A tryptophan in a loop of an acyl-homoserine-lactone synthase from Azospirillaceae offers its broad ring to a designed nanobody. The nanobody's framework and CDR2 lie against it, while CDR3 reaches across neighbouring helices and strands.

The target sequence: MSSLRVVNFSGPDSPELLAQAWRLRHRVFREGLGWDVASVDLLEFDGFDRKAWHCAALQGGRMVGYWRALPTTEPYLLERDFPMLLGDRPAPHAPDVWEISRFVICPDVANRRDVGKVLVQAIGAFGVARAANRLIAVVEPAFGRFVRLCGLPVTEETTPIHVGQGHKGDIHAVIIALDVPAYATSPSSRTTAGADPRAA

The starting nanobody: QVKLQQSGGGLVQPGGSLRLSCAASESISSINRAGWYRQAPGNQRELVATISSAGITDYADSVKGRFTISRDNAKNTVYLQMNNLEPGDTAVYYCNLVKYLGYGSRIHYWGQGTQVTVSS

Every structure here is a model, and computation, rather than measurement, decides whether a change helps, harms or preserves binding. Numbering runs sequentially along each chain, without an antibody scheme. Each mutant is built from and compared with the incumbent, the best design so far. Mutated residues are always the nanobody's, and the partners they touch are the target's.

What does S29K do in CDR1, where the serine has no lasting contact with the target? Predicted binding is essentially unchanged, and the starting design stays. The lysine finds no steady partner either.

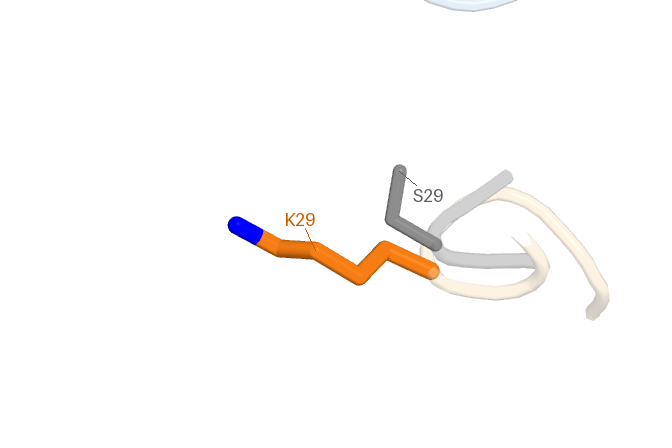
S29K, with no target residue near enough to draw; close-ups show old side chains in gray, new ones in orange and target residues in blue. Each close-up shows one of several predicted models, with close polar atoms joined by dashes; only those that persist from model to model count as bonds in the text.

How do Y59W, L101E and S105L fare together? Tyr59 grazes Trp35, Leu101 packs against Phe82 and Val138, and Ser105 hydrogen-bonds to Glu140. The mutant is predicted to bind far worse, and no reliable pose emerges. Burying a charge among hydrophobic groups and removing a hydrogen bond are plausible costs.

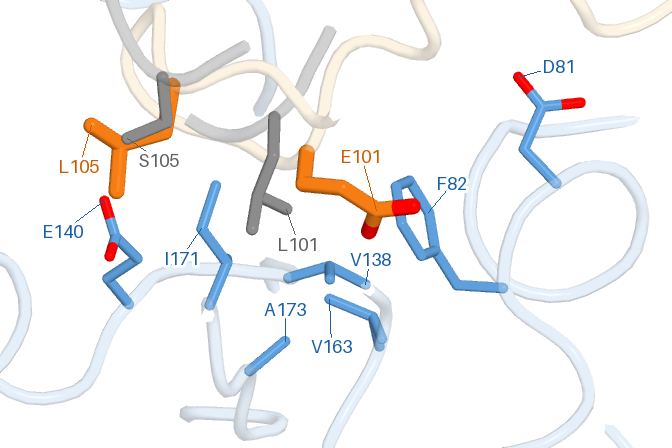
L101E and S105L laid onto the earlier pose, near target Phe82, Val138 and Glu140.

What follows from D58E, which lengthens a CDR2 aspartate resting on Trp35 and Leu42? Predicted binding is improved, and this mutant becomes the incumbent. Glutamate keeps that packing and adds a salt bridge to Arg30 and a hydrogen bond to Ser39. The extra methylene probably brings the carboxylate within reach of them.

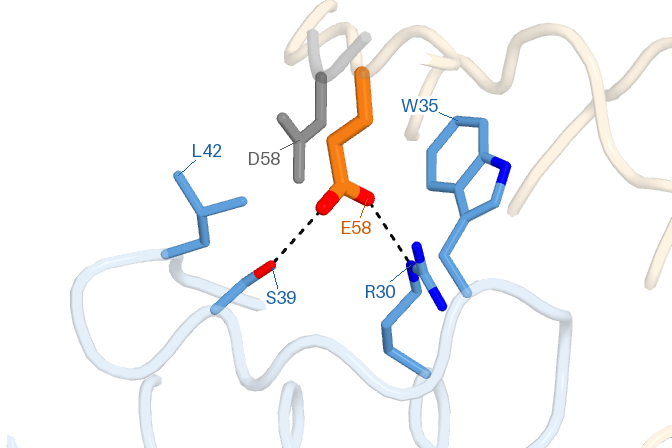
D58E with target Arg30, Trp35, Ser39 and Leu42.

What about S53L, Y59D and Y100N? Ser53 brushes Phe45, Tyr59 brushes Trp35, and Tyr100 lies against Phe29, Glu44 and Arg102. The mutant comes out behind in the prediction. Leu53 packs on Phe45 and Asp46, Asp59 has no steady partner, and Asn100 retains Phe29 while hydrogen-bonding to Glu44 and Arg102. These bonds may not repay the loss of a large ring.

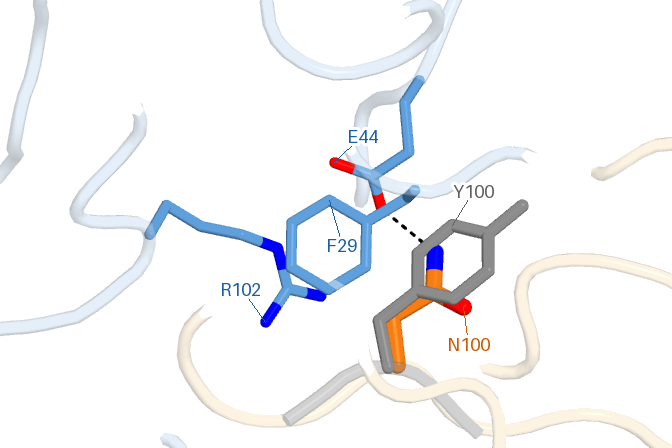
Y100N with target Phe29, Glu44 and Arg102.

How does the site take R33W, Y100F and G104V? Arg33 presses against the like-charged Arg30, Tyr100 is placed as before, and Gly104 skims Val28, Phe29 and Phe103. The combination is predicted to be deleterious. The new tryptophan packs on Arg30 and Leu33, Phe100 keeps the tyrosine's partners, and Val104 adds little. The contacts do not explain the decline.

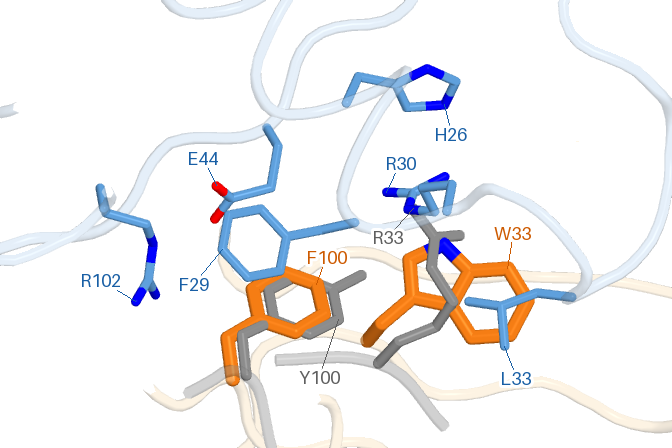
Y100F and R33W among target Phe29, Arg30, Leu33, Glu44 and Arg102.

What happens with S30Y, I56D and Y59F, where Ser30 touches Asp81, Ile56 packs on Leu42 and Tyr59 grazes Trp35? Predicted binding is reduced. Tyr30 reaches Phe48 and Arg80 and Phe59 still grazes Trp35, but Asp56 hardly meets Leu42. A carboxylate is probably a poor partner for that leucine.

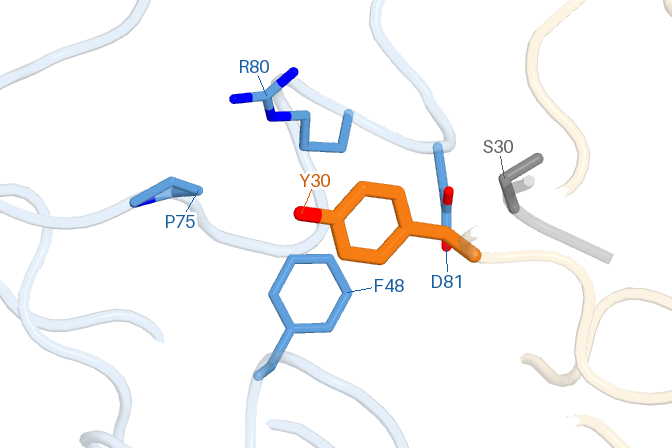
S30Y with target Phe48, Pro75, Arg80 and Asp81.

Where do R33K, Y59W and Y100D lead? The original residues meet Arg30, the edge of Trp35, and the Phe29, Glu44 and Arg102 group, respectively. The mutant falls far behind in the prediction and has no dependable pose. Y59W also featured in the earlier large drop, but is not tested alone.

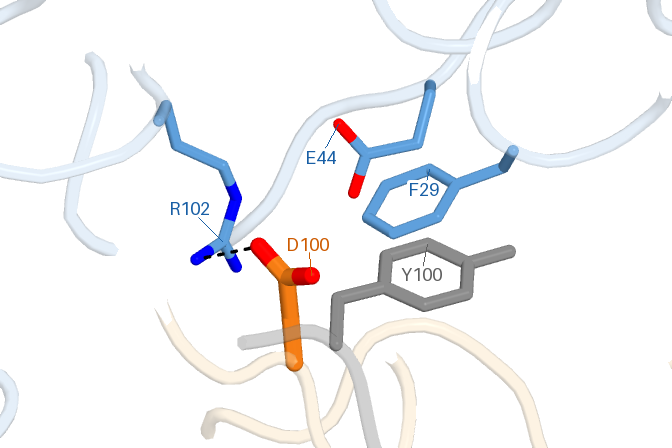
Y100D with target Phe29, Glu44 and Arg102.

What of R33D, G104I and S105H, which replace the arginine beside Arg30, the glycine skimming Phe103 and the serine bonded to Glu140? Predicted binding is sharply reduced, again without a trustworthy pose. An acid near Arg30 looks attractive, but the bulkier CDR3 residues may crowd their loop.

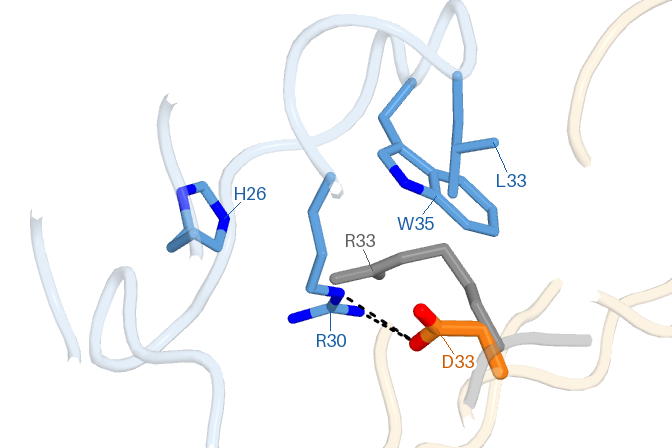
R33D with target His26, Arg30, Leu33 and Trp35.

How do N32D, S52N and Y103N compare? Asn32 lightly touches Glu44 and Arg102, and Ser52 has no steady partner. Tyr103 packs on Phe103, Ile105 and Phe143 and hydrogen-bonds to Arg112 and the Phe103 backbone. The mutant comes out ahead in the prediction and is the new incumbent. Asp32 forms a salt bridge with Arg102, despite lying near Glu44 and Asp46. Asn52 bonds to the Leu43 backbone, while Asn103 packs on Val139 and Phe143 and bonds to the Glu140 backbone. Together these polar links seem to outweigh the lost ring.

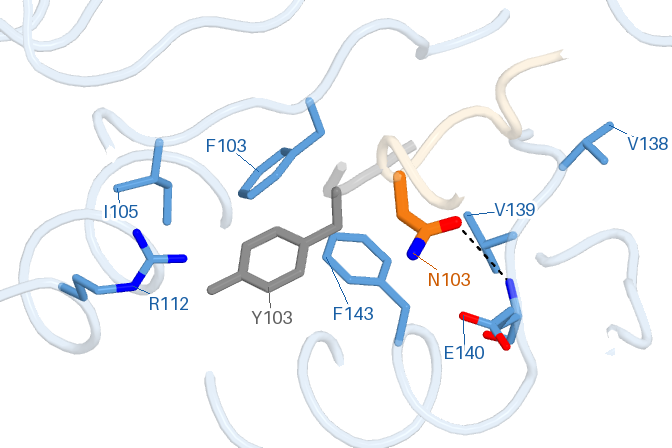
Y103N with target Phe103, Ile105, Arg112, Val139, Glu140 and Phe143.

What is the effect of S30N, A54F and G104S? Ser30 now hydrogen-bonds to Asp81, Ala54 sits on Phe45, and Gly104 skims Phe29 and Phe103. The mutant is inferior by the score. Asn30 moves to Arg80, Phe54 covers Phe45 and Asp46, and Ser104 bonds to the Phe103 backbone. The nanobody's Asn52 and Ser53 lose their hydrogen bonds, perhaps because the larger ring displaces CDR2.

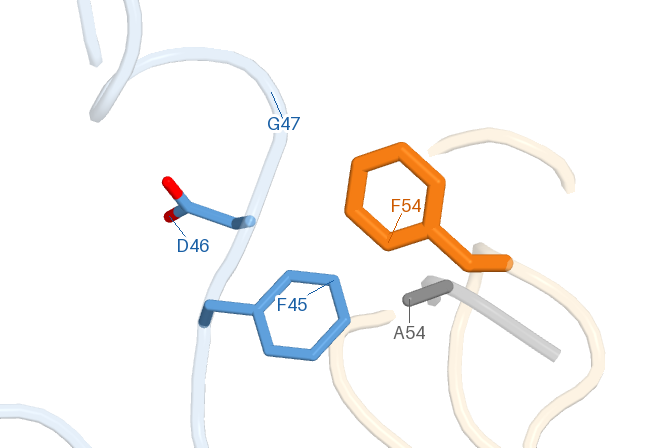
A54F near target Phe45, Asp46 and Gly47, with the old binder laid onto the new pose.

What comes of T50A, Y100M and Y109F? Thr50 brushes Leu33 and Trp35, Tyr100 packs on Phe29 and Arg102, and Tyr109 bonds to the Val163 backbone. The mutant is predicted to bind worse. Met100 keeps the tyrosine's partners, but Ala50 loses touch and Phe109, lacking a hydroxyl, loses the bond. Any of these changes could contribute.

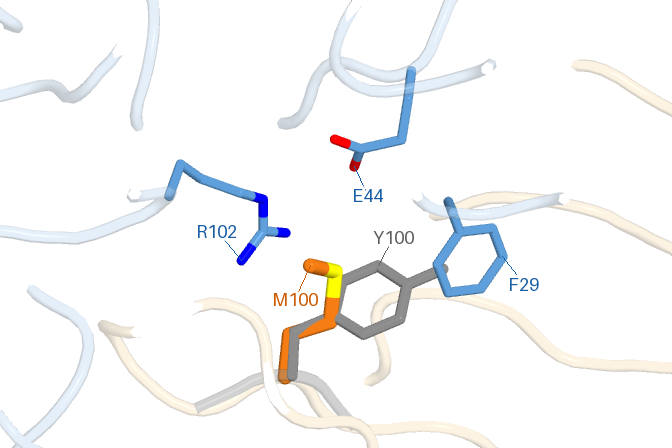
Y100M with target Phe29, Glu44 and Arg102.

What does Y100D do alone, in place of the ring against Phe29 and Arg102? It is predicted to be deleterious. Aspartate gains a salt bridge to Arg102 but gives up Phe29, suggesting that packing matters more here than charge pairing.

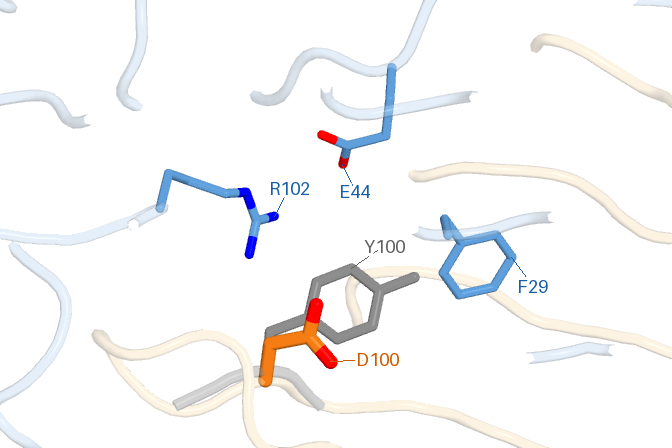
Y100D alone, with target Phe29, Glu44 and Arg102.

And if Y100D comes with R33M and T50I? Besides the tyrosine, this replaces an arginine that bonds to the Phe29 backbone and packs on Leu33, and the threonine brushing Leu33 and Trp35. Predicted binding is greatly reduced. Met33 packs on Phe29, Ile50 on Trp35, and Asp100 again pairs with Arg102. The drop exceeds that of Y100D alone, so one or both added mutations appear costly, though the contacts leave the reason unclear.

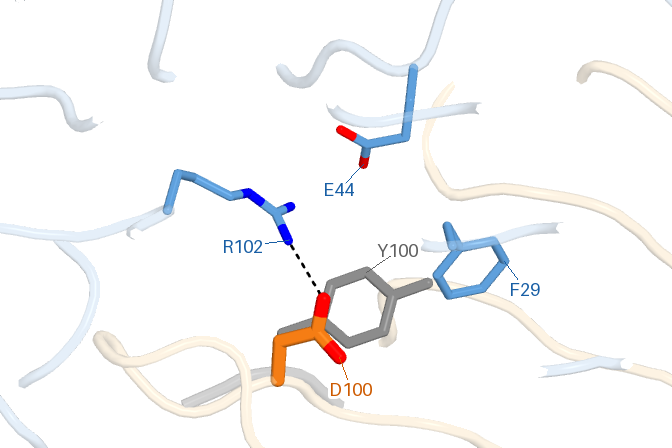
Y100D in the triple mutant, with target Phe29, Glu44 and Arg102.

How does Y100Q, an uncharged replacement for the same ring on Phe29 and Arg102, perform? It comes out behind in the prediction. Glutamine reaches both partners, but a flexible amide probably fits them less well than a flat aromatic face.

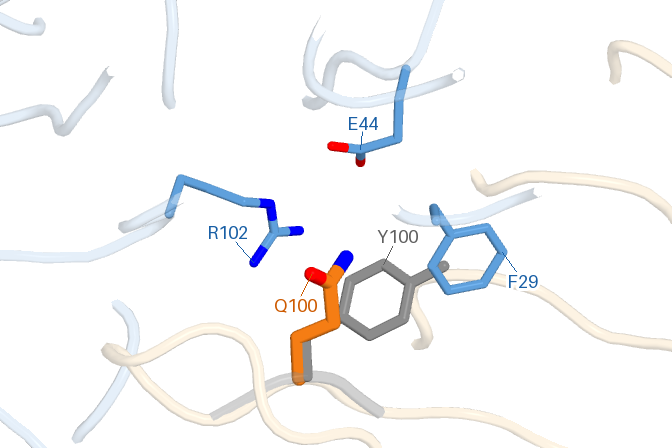
Y100Q with target Phe29, Glu44 and Arg102.

What results from R33A, K99R and R106N? Arg33 holds the Phe29 backbone and touches Leu33, Lys99 packs on Phe82, and Arg106 bonds to the backbones of Val28 and Glu31. The mutant is predicted to bind better and takes over as incumbent. Ala33 still touches Leu33, Arg99 only grazes Asp81, and Asn106 packs on Gly32 and bonds to its backbone. The nanobody's Tyr37 also bonds to the Leu33 backbone. Shorter side chains at 33 and 106 may let this helix settle closer, though no mutation can be credited individually.

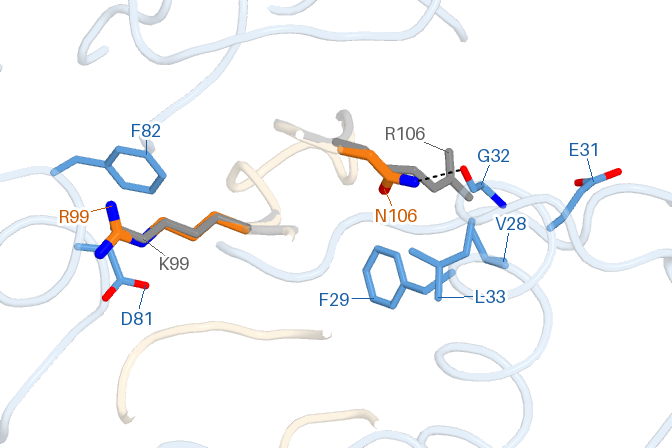
R106N and K99R near target Val28, Glu31, Gly32, Asp81 and Phe82.

How do S29Y, G102S and I107Q measure up? Ser29 grazes Arg80, Gly102 makes backbone-to-backbone bonds with Arg102, Phe103 and Val138, and Ile107 packs against Phe82, Val163, Gly164 and Ile171. The mutant is inferior by the score. Tyr29 adds little, and Ser102 keeps the backbone bonds while gaining contacts around Ile100 and Val138. Gln107 bonds to the Val163 backbone but abandons Phe82 and Ile171, a likely cost in this hydrophobic patch.

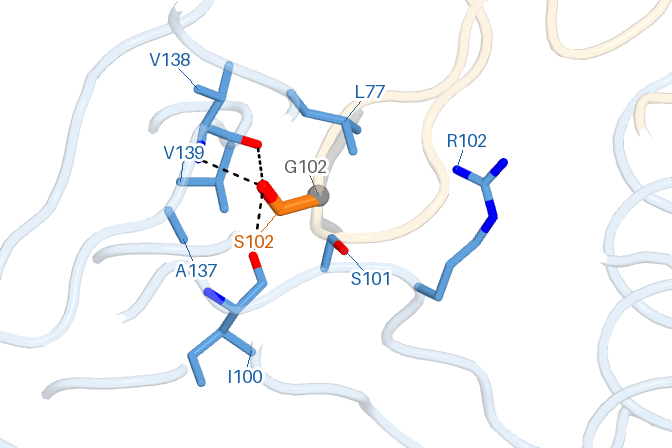
G102S with target Ile100, Ser101, Arg102, Ala137 and Val138.

What do T50R, S53A and Y100N bring? Thr50 now packs on Leu33 and Trp35 and hydrogen-bonds to the latter, Ser53 bonds to the Phe45 backbone, and Tyr100 rests on Phe29 and Arg102. The mutant is predicted to bind much worse. Arg50 retains only packing on Trp35, Ala53 loses its bond, and Asn100 keeps only Phe29. These losses probably add up.

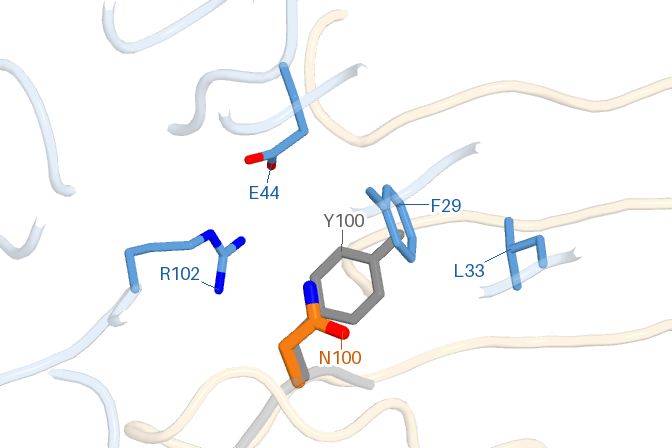
Y100N with target Phe29, Leu33, Glu44 and Arg102.

The best design overall carries N32D, R33A, S52N, D58E, K99R, Y103N and R106N. It is predicted to bind far better than the start, with a confidently modelled interface.

Its sequence: QVKLQQSGGGLVQPGGSLRLSCAASESISSIDAAGWYRQAPGNQRELVATINSAGITEYADSVKGRFTISRDNAKNTVYLQMNNLEPGDTAVYYCNLVRYLGNGSNIHYWGQGTQVTVSS

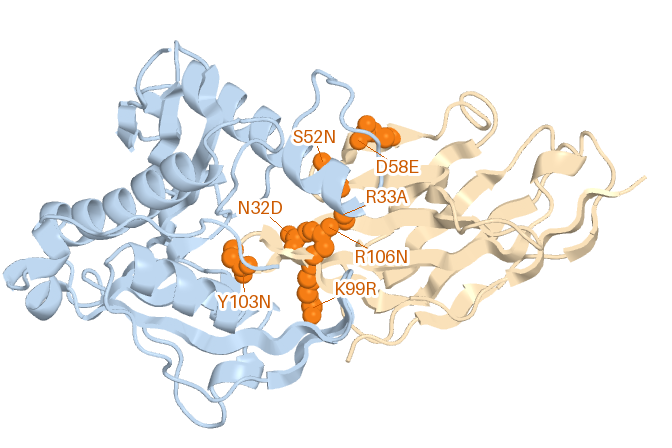
The final complex, with the target in pale blue, the binder in pale orange and side chains that differ from the start as orange spheres.

For this target, the predictions favor an acid at nanobody position 58 long enough to reach target Arg30, and tyrosine at 100 against target Phe29 and Arg102. These have the clearest support, from single mutations. Evidence from combined mutations and modelled contacts favors hydrophobic Ile56, Leu101 and Ile107 on the nanobody, facing target Leu42 and the patch around Phe82. It also favors the nanobody's Asp32 opposite target Arg102, a small residue at 33, glycine at 102 for backbone pairing, and compact hydrogen-bonding side chains at 50, 52, 53, 103, 105 and 106, along with tyrosine at 109. The predictions argue against giving up the ring at 100 even for a salt bridge and, less directly, against placing charges on hydrophobic patches or adding bulk at 50, 54, 59 or 104.